# Fitting a nanobody to the loops of a GCN5 family acetyltransferase

How does a binder grip a surface made mostly of loops? This site on a GCN5 family acetyltransferase mixes acidic side chains and exposed backbone with aromatic and aliphatic groups. A nanobody has to cover the greasy parts without leaving buried polar atoms short of partners. All structures and changes in binding here are a computer model's predictions, and none is measured.

The target sequence is: MNQADTFSYRTKDLVIELATPEDYERVGELTAQSYFAAGHFETPEDSYLQFVRKVRERAEQAEIYVVRREAKIVGSMTLIQIGSDYADIALPGELEIRMLSVDPAAQRGGIGRAMVGATIERARSLPGINAVSLTTGSTWHSARALYESMDFVHVPQRDWVVPGTDISLVVYARKL

The starting nanobody is: EVQLVESGGGLVQAGGSLRLSCVASGITIRGSLMAWYRQPPGNERDWVATIQATYTRYADSVKGRFTVSRDNAKNTLYLQMNSLEPEDTATYYCWDGRYNIWGQGTLVTVSS

Computed backbone of the complex, before any changes:
């Protein structure tokens, strides 16, 4: 049985590393605020936004990373493998990215690209992992362009609509 | 072979209860976004309930009466249906979002 390695990724003025318990409240706030600011939820009390705030529970079954610039948390993401309660679309052999968020005040500076780059490096270090996968909104063109620029490929046969809504999600995967 | 098989449907009087099961084979359902849908006779398939981890959502028409749940050890999704009404008469389908697969359905008939 393998234990998770300590992983750190540095690029420019950014450090990406595992969140510690002291980070969990800030991660929850950042993620919920980022999702609400994206305009897909009517109220900050939406039950899904409260679900993403349960960071301590998520950390028990997934790797939660923070992005730091000068010791301040400016981004976060959750990396998951099949077998976790949080593995939404991951197939065997995939490392799935979920809940990728960037502080709106820090949008410039390549933080999203850094997080995706860190994920690719983390995936290479994990036994049995040969791809990275994620979902994104079908109309989120800047996010899709970022993933495509990093050699992710849209996998249309895996696309789906969130049950009970009009929200179309598209699946991207990148082989290592 | 990968499949979802629903069971537990049948004839029930208004006000009654049924529990539907959806057993998965060839895949794990743990973590998957899964949903129940229903198709009333002569109508389109309608969304009923969704579960993802412990997060659940319900259509307004069933909220408070239906409960979706999952038993990972048995690789089974459930729909507990209480206070059934004739309008709940439909074929009920299980759906798994990770593999985008459907079961064959189980018929529920609510008589009044």
């Amino acid at each position: 049985m393998n234990q998770a390695d300590t992983f750190s990724y540095r690029t420019k003025d950014l450090v990406i590393e595992l969140a510690t318990p002291e980070d969990y409240e800030r991660v929850g706030e950042l993620t919920a605020q980022s999702y609400f600011a994206a305009g897909h939820f009517e109220t900050p009390e939406d039950s899904y936004l409260q679900f993403v705030r349960k960071v301590r529970e998520r950390a028990e079954q997934a790797e939660i990373y923070v992005v730091r610039r000068e010791a301040k948390i400016v981004g976060s993401m959750t990396l998951i493998q099949i077998g976790s309660d949080y593995a939404d679309i991951a197939l065997p052999g995939e490392l799935e990215i979920r809940m990728l968020s960037v502080d709106p005040a820090a949008q410039r500076g390549g933080i999203g690209r850094a997080m995706v780059g860190a994920t690719i490096e983390r995936a290479r270090s994990l036994p049995g992992i040969n791809a990275v996968s994620l979902t994104t909104g079908s109309t989120w063109h800047s996010a899709r362009a970022l993933y495509e620029s990093m050699d992710f490929v849209h996998v249309p046969q895996r696309d789906w609509v969130v049950p009970g809504t009009d929200i179309s999600l598209v699946v991207y995967a990148r082989k290592l | 072979e990968v499949q979802l098989v629903e069971s537990g449907g049948g004839l029930v009087q208004a006000g009654g209860s049924l529990r539907l099961s959806c057993v998965a084979s060839g895949i794990t359902i743990r973590g998957s976004l899964m949903a129940w849908y229903r198709q009333p006779p002569g109508n389109e398939r309608d969304w009923v309930a969704t579960i993802q981890a412990t997060y659940t959502r319900y259509a307004d028409s069933v909220k408070g009466r239906f409960t979706v749940s999952r038993d990972n050890a048995k690789n089974t999704l459930y729909l507990q249906m209480n206070s059934l009404e004739p309008e709940d008469t439909a074929t009920y389908y299980c759906w798994d979002g990770r593999y985008n697969i459907w079961g064959q359905g189980t018929l529920v008939t609510v008589s009044s």

Residues are numbered sequentially along each chain, not by an antibody scheme. Each mutant is compared with the working design, the best so far, and edits are always in the binder.

## CDR3 and its neighbours

What happens with Ser32 to Ala, Leu33 to Gln and Arg98 to Tyr together? Predicted affinity falls sharply. Gln33 still lies against the target's Trp160 and Pro163, but puts a polar amide on a hydrophobic surface. Tyr98 keeps the arginine's hydrogen bond to the target's Ala90 backbone and loses the one to Ala87, while the binder's Tyr99 leaves the target's Leu91. Any of these changes may contribute.

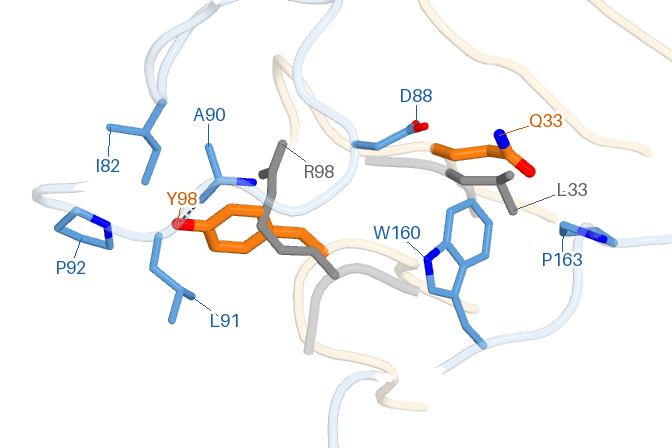
Arg98 to Tyr and Leu33 to Gln near the target's Ile82, Ala90, Trp160 and Pro163, with old side chains gray, new ones orange and target residues blue. In every panel, a dashed line is a polar contact in that particular model; the text follows the consensus of the predictions, so the two can differ.

How about Tyr55 to Thr, Arg98 to Ser and Asn100 to Arg? These edits are expected to hurt. Thr55 retains only the target's Phe51, giving up Ser47 and Tyr48. Ser98 trades the arginine's packing and hydrogen bonds for a backbone bond to the target's Asp88. Arg100 reaches the target's Arg158 backbone and Trp160, but the binder's Arg30 loses its salt bridge to Asp85.

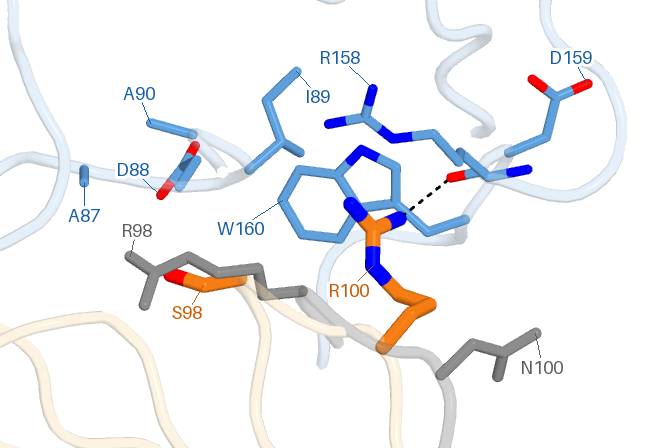
Arg98 to Ser and Asn100 to Arg beside the target's Asp88, Ala90, Arg158 and Trp160.

What does Gly97 to Leu do? Predicted affinity rises, and this mutant becomes the working design. The glycine has no steady contact, whereas leucine rests against the target's Ile89 and Trp160. It probably buries hydrophobic surface that was left uncovered.

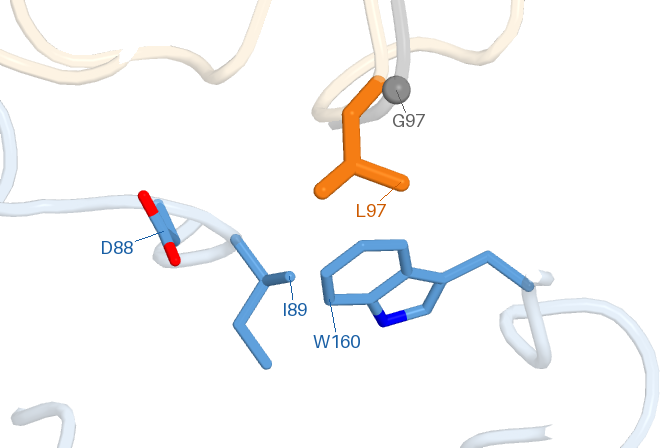
Gly97 to Leu with the target's Asp88, Ile89 and Trp160.

And Ser32 to Asp, Thr54 to Leu and Leu97 to Phe? Predicted affinity is much lower. Neither Asp32 nor Leu54 holds a steady contact, and the aspartate may be repelled by the target's nearby Asp88. Phe97 meets the same partners as leucine. Elsewhere, the binder's Arg30 loses its bond to the target's Gly83 backbone, and Tyr99 parts from Leu91.

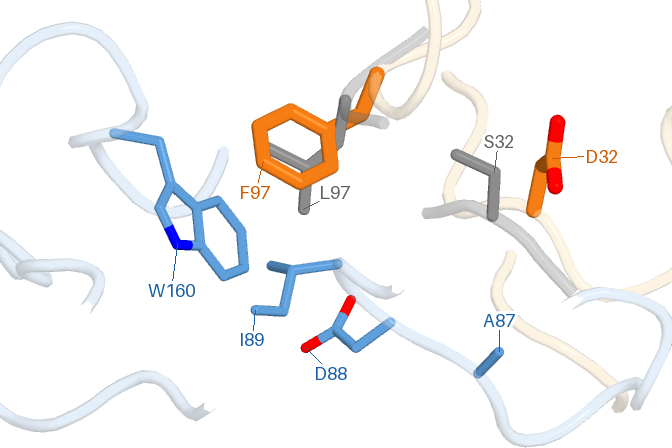
Leu97 to Phe and Ser32 to Asp near the target's Ala87, Asp88, Ile89 and Trp160.

What comes of Arg98 to Lys alone? Predicted affinity falls. Arginine lies against the target's Ile82 and Ala90 and hydrogen-bonds to the backbone of Ala87 and Ala90, while lysine only brushes this loop. Since both are positive, the likely difference is arginine's flat guanidinium group, which can bridge several carbonyls.

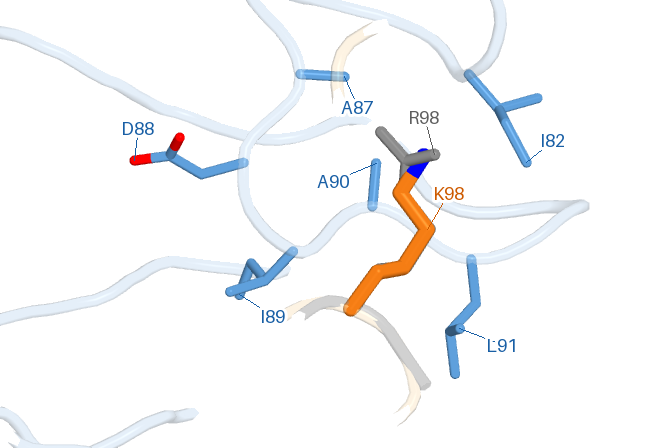
Arg98 to Lys beside the target's Ile82, Ala87, Ala90 and Leu91.

Where does Ser32 to Thr lead? Predicted affinity is about the same, and the working design keeps serine. Threonine turns a glancing contact into hydrogen bonds with the backbone of the target's Ala87 and Asp88. These may simply replace bonds to water, leaving little net gain.

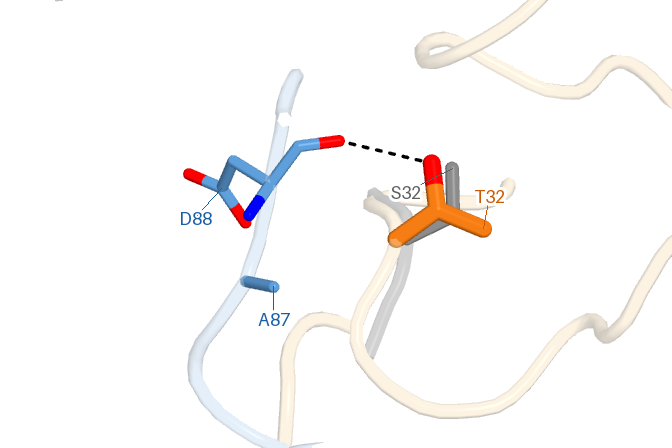
Ser32 to Thr with the target's Ala87 and Asp88.

What about Leu97 to Phe by itself? This edit is expected to hurt badly, enough that it could account for the earlier result with Phe97. Both side chains touch the target's Ile89 and Trp160, so the contacts do not explain the drop. The rigid ring may fit this space poorly.

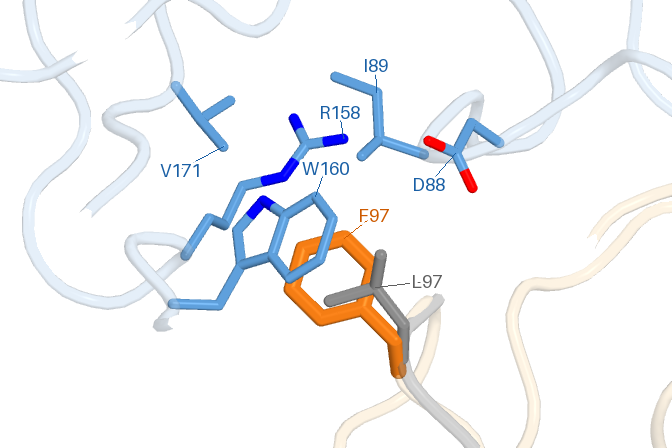
Leu97 to Phe among the target's Ile89, Arg158, Trp160 and Val171.

## CDR2 and the surface around the target's Phe51

How does Ala53 to Val fare? Predicted affinity is lower. Valine meets the same target residues as alanine, Phe51, Asp85 and Tyr86, and the binder's Trp95 even gains contact with Trp160. No lost contact accounts for the result, but a branched side chain may crowd a spot that a methyl group already fills.

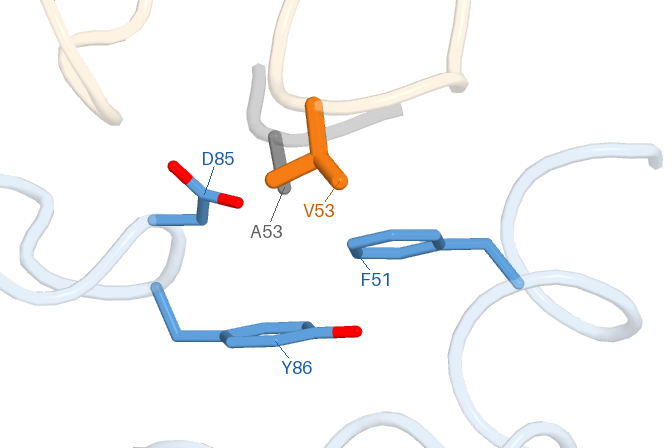
Ala53 to Val against the target's Phe51, Asp85 and Tyr86.

What follows from Thr54 to Asp? The edit is expected to hurt. Threonine only grazes the target's Phe51, while aspartate forms a salt bridge with the target's Lys54, and the binder's Asn100 gains a bond to the Gln157 backbone. The contacts therefore look improved. Perhaps the salt bridge does not repay the cost of stripping water from a carboxylate.

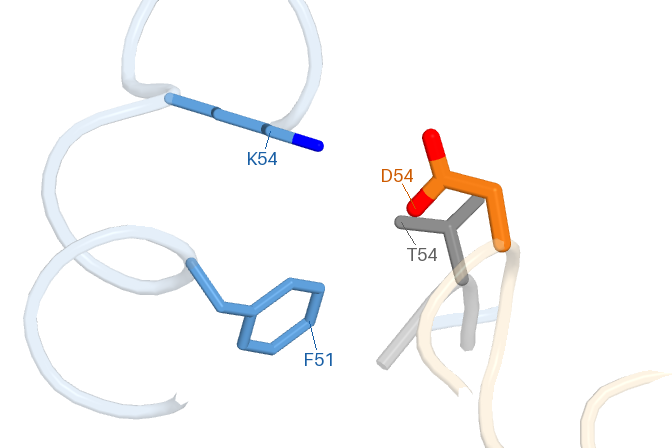
Thr54 to Asp near the target's Phe51 and Lys54.

What if Ser32 to Gln, Arg57 to Ile and Tyr99 to Arg are combined? Predicted affinity falls a long way. Gln32 finds no steady partner, Ile57 cannot make the arginine's bond to the target's Pro163 backbone, and Arg99 leaves Leu91. The binder's Thr50 picks up Pro163, but its Arg30, Tyr55 and Leu97 each lose an interaction, so the loss cannot be pinned on one edit.

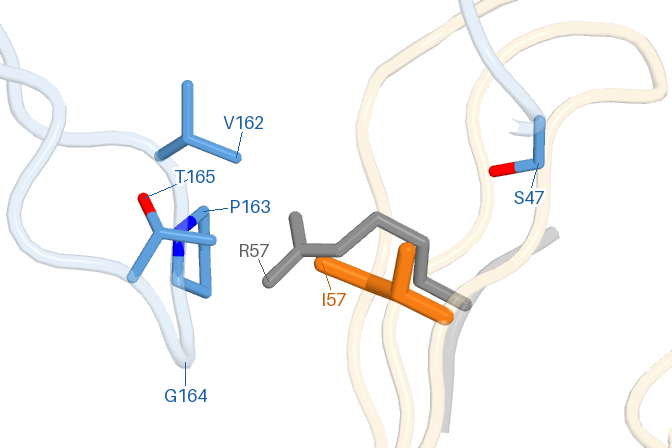
Arg57 to Ile near the target's Ser47, Val162, Pro163 and Thr165.

What is the effect of Tyr55 to Ser? Predicted affinity is lower. Tyrosine hydrogen-bonds to the target's Ser47 and lies against Ser47, Tyr48 and Phe51, and serine holds none of these. A hydroxyl seems insufficient without the ring that carries it to the target and covers the aromatic patch.

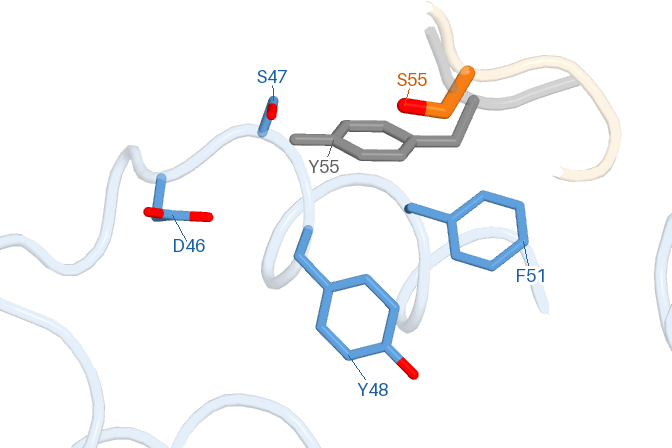
Tyr55 to Ser beside the target's Ser47, Tyr48 and Phe51.

## Along the target's acidic loop

How do Thr28 to Asp, Leu97 to Ile and Arg98 to Lys work out? Together they are expected to hurt. Asp28 gives up the threonine's contact with the target's Ile82, while Ile97 keeps Ile89 and Trp160. Lys98 touches the target's Ile89 but lacks the arginine's backbone bonds. Lysine alone already lowers predicted affinity, so this mutant says little about the other edits.

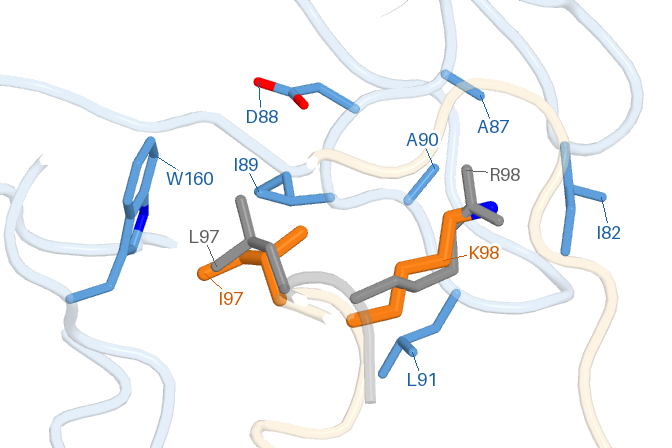
Arg98 to Lys and Leu97 to Ile near the target's Ala87, Ile89, Ala90 and Trp160.

What happens with Gly31 to Arg? Predicted affinity falls. Glycine only skims the target's loop, whereas Arg31 bonds to Gln61 and the Gly83 backbone and forms a salt bridge with Asp85. The binder's Arg30 loses exactly those interactions. The two arginines appear to compete for one site, and losing glycine's flexibility may add a cost.

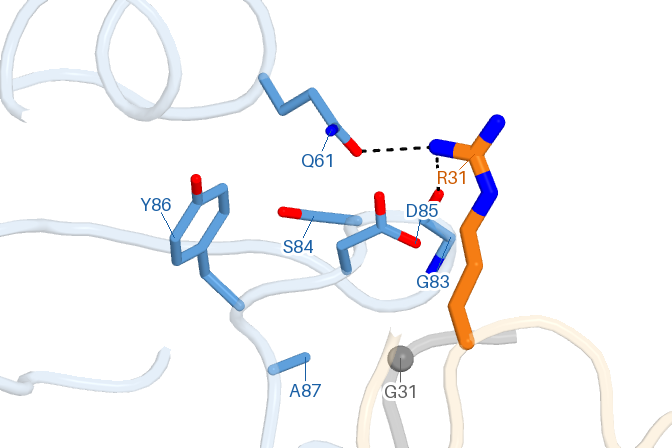
Gly31 to Arg with the target's Gln61, Gly83, Ser84 and Asp85.

What about Ser32 to Thr, Gln52 to Glu and Asn100 to Gln? Predicted affinity is higher, and all three edits pass into the working design. Thr32 again bonds to the backbone of the target's Ala87 and Asp88. Glu52 exchanges a hydrogen bond to the target's Asp88 for one to Tyr48 and a salt bridge with the target's Arg98, though it sits near Asp88's like charge. Gln100 bonds to the backbone of the target's Arg158 and Asp159, where the shorter asparagine has no steady hold.

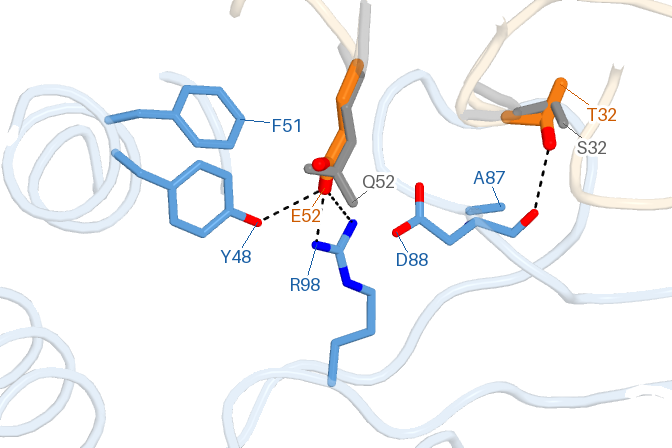
Gln52 to Glu and Ser32 to Thr near the target's Tyr48, Ala87, Asp88 and Arg98.

Where does the reversal, Glu52 to Gln, leave things? Predicted affinity is essentially unchanged, and Glu52 stays. Glutamine gives up the target's Tyr48 and Arg98 but regains the bond to Asp88 and avoids the repulsion, apparently an even trade. With Thr32 also neutral alone, Gln100 is the likeliest source of the preceding gain, although it is never tested singly.

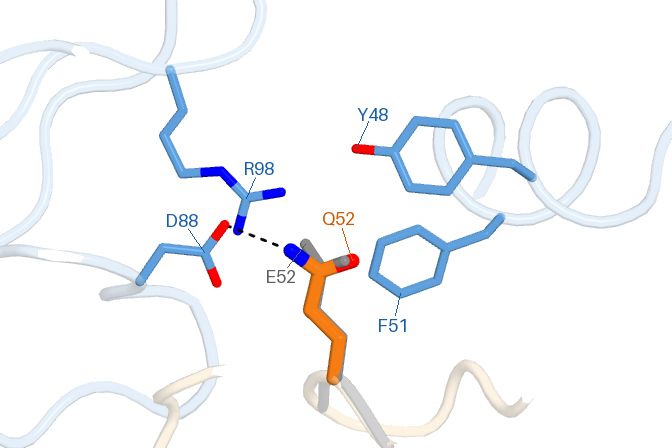
Glu52 to Gln among the target's Tyr48, Phe51, Asp88 and Arg98.

## Around the rim of the interface

What do Thr28 to Leu, Thr54 to Lys and Trp95 to Phe bring? Predicted affinity is lower. None of the new side chains has a steady contact, and the old ones make at most light contact in the working design. The binder's Ala35 comes off the target's Pro163, perhaps because the smaller ring at 95 unsettles that face. The contacts offer only a partial explanation.

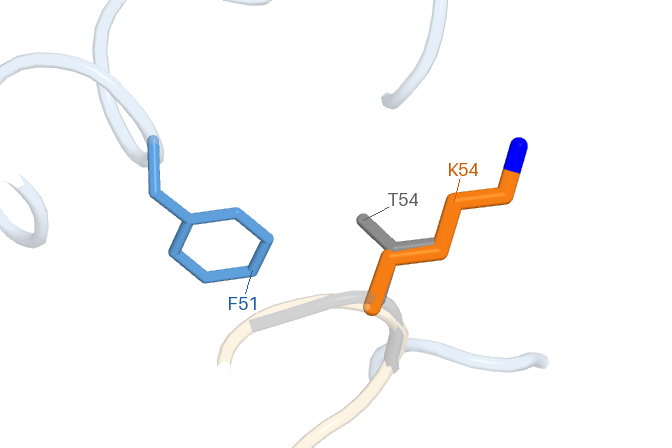
Thr54 to Lys near the target's Phe51.

How does the combination of Arg30 to Gly, Gly31 to Leu and Tyr55 to Arg do? It is expected to hurt. Gly30 gives up the target's Gln61, Gly83 and the Asp85 salt bridge, and Arg55 merely grazes Ser47. Leu31 settles against the target's Phe51, Asp85 and Tyr86, and the binder's Thr54 moves onto the patch that tyrosine covered. These new contacts seem not to make up for the losses.

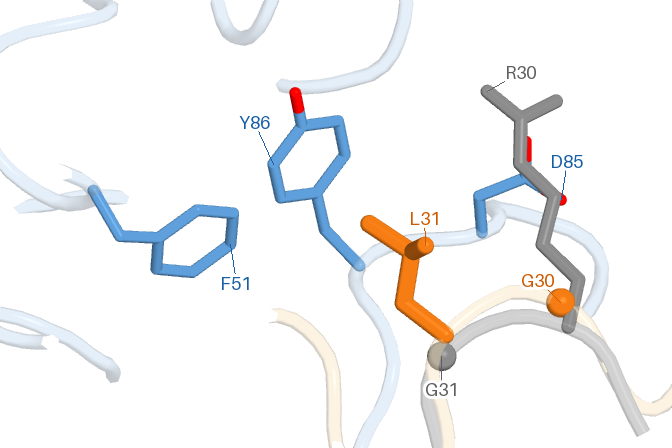
Gly31 to Leu and Arg30 to Gly near the target's Phe51, Asp85 and Tyr86, with the old binder laid onto the new pose.

And Arg57 to Tyr, Arg98 to Lys and Gln100 to Ala? Predicted affinity falls. Each edit removes hydrogen bonding to the target's backbone: Tyr57 at Pro163, Lys98 at Ala87, and Ala100 at Arg158 and Asp159. Lysine does keep the Ala90 bond and touches Leu91, but given its result alone, it may explain much of the decline.

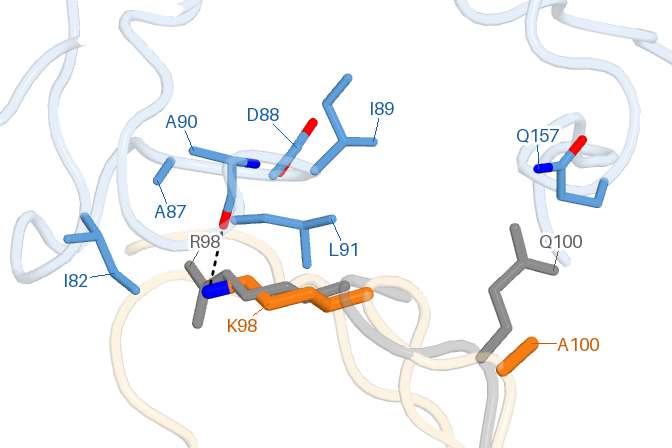
Arg98 to Lys and Gln100 to Ala near the target's Ala87, Ala90, Leu91 and Gln157.

## What this target wants

The best design overall carries Ser32 to Thr, Gln52 to Glu, Gly97 to Leu and Asn100 to Gln. Its predicted affinity is much higher than the starting nanobody's, and its interface is modelled with confidence.

Its sequence is: EVQLVESGGGLVQAGGSLRLSCVASGITIRGTLMAWYRQPPGNERDWVATIEATYTRYADSVKGRFTVSRDNAKNTLYLQMNSLEPEDTATYYCWDLRYQIWGQGTLVTVSS

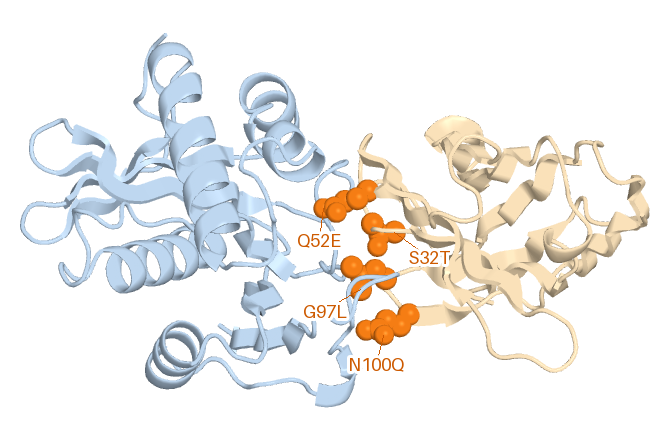
The final complex, with the target pale blue, the binder pale orange and the side chains that differ from the start as orange spheres.

The predictions favor a binder that covers the hydrophobic patches with closely fitted side chains and hydrogen-bonds to exposed loop backbone. Single edits give the firmest support to leucine at binder position 97, against the target's Ile89 and Trp160; arginine at 98, on the Ala87 and Ala90 backbone; tyrosine at 55, over Ser47, Tyr48 and Phe51; and a small alanine at 53.

With less direct evidence, they favor the binder's Gln100 reaching the target's Arg158 and Asp159 backbone, Arg30 pairing with Asp85, and Arg57 bonding to the Pro163 backbone. The binder's Leu33, Ala35 and Trp47 give Pro163 a nonpolar seat, and Tyr99 covers the target's Leu91. Position 32 accepts serine or threonine, and 52 accepts glutamine or glutamate.

The predictions argue against phenylalanine at 97, valine at 53, lysine at 98 and serine at 55. They also discourage an arginine at 31 competing with Arg30, and an aspartate at 54, even though it forms a salt bridge.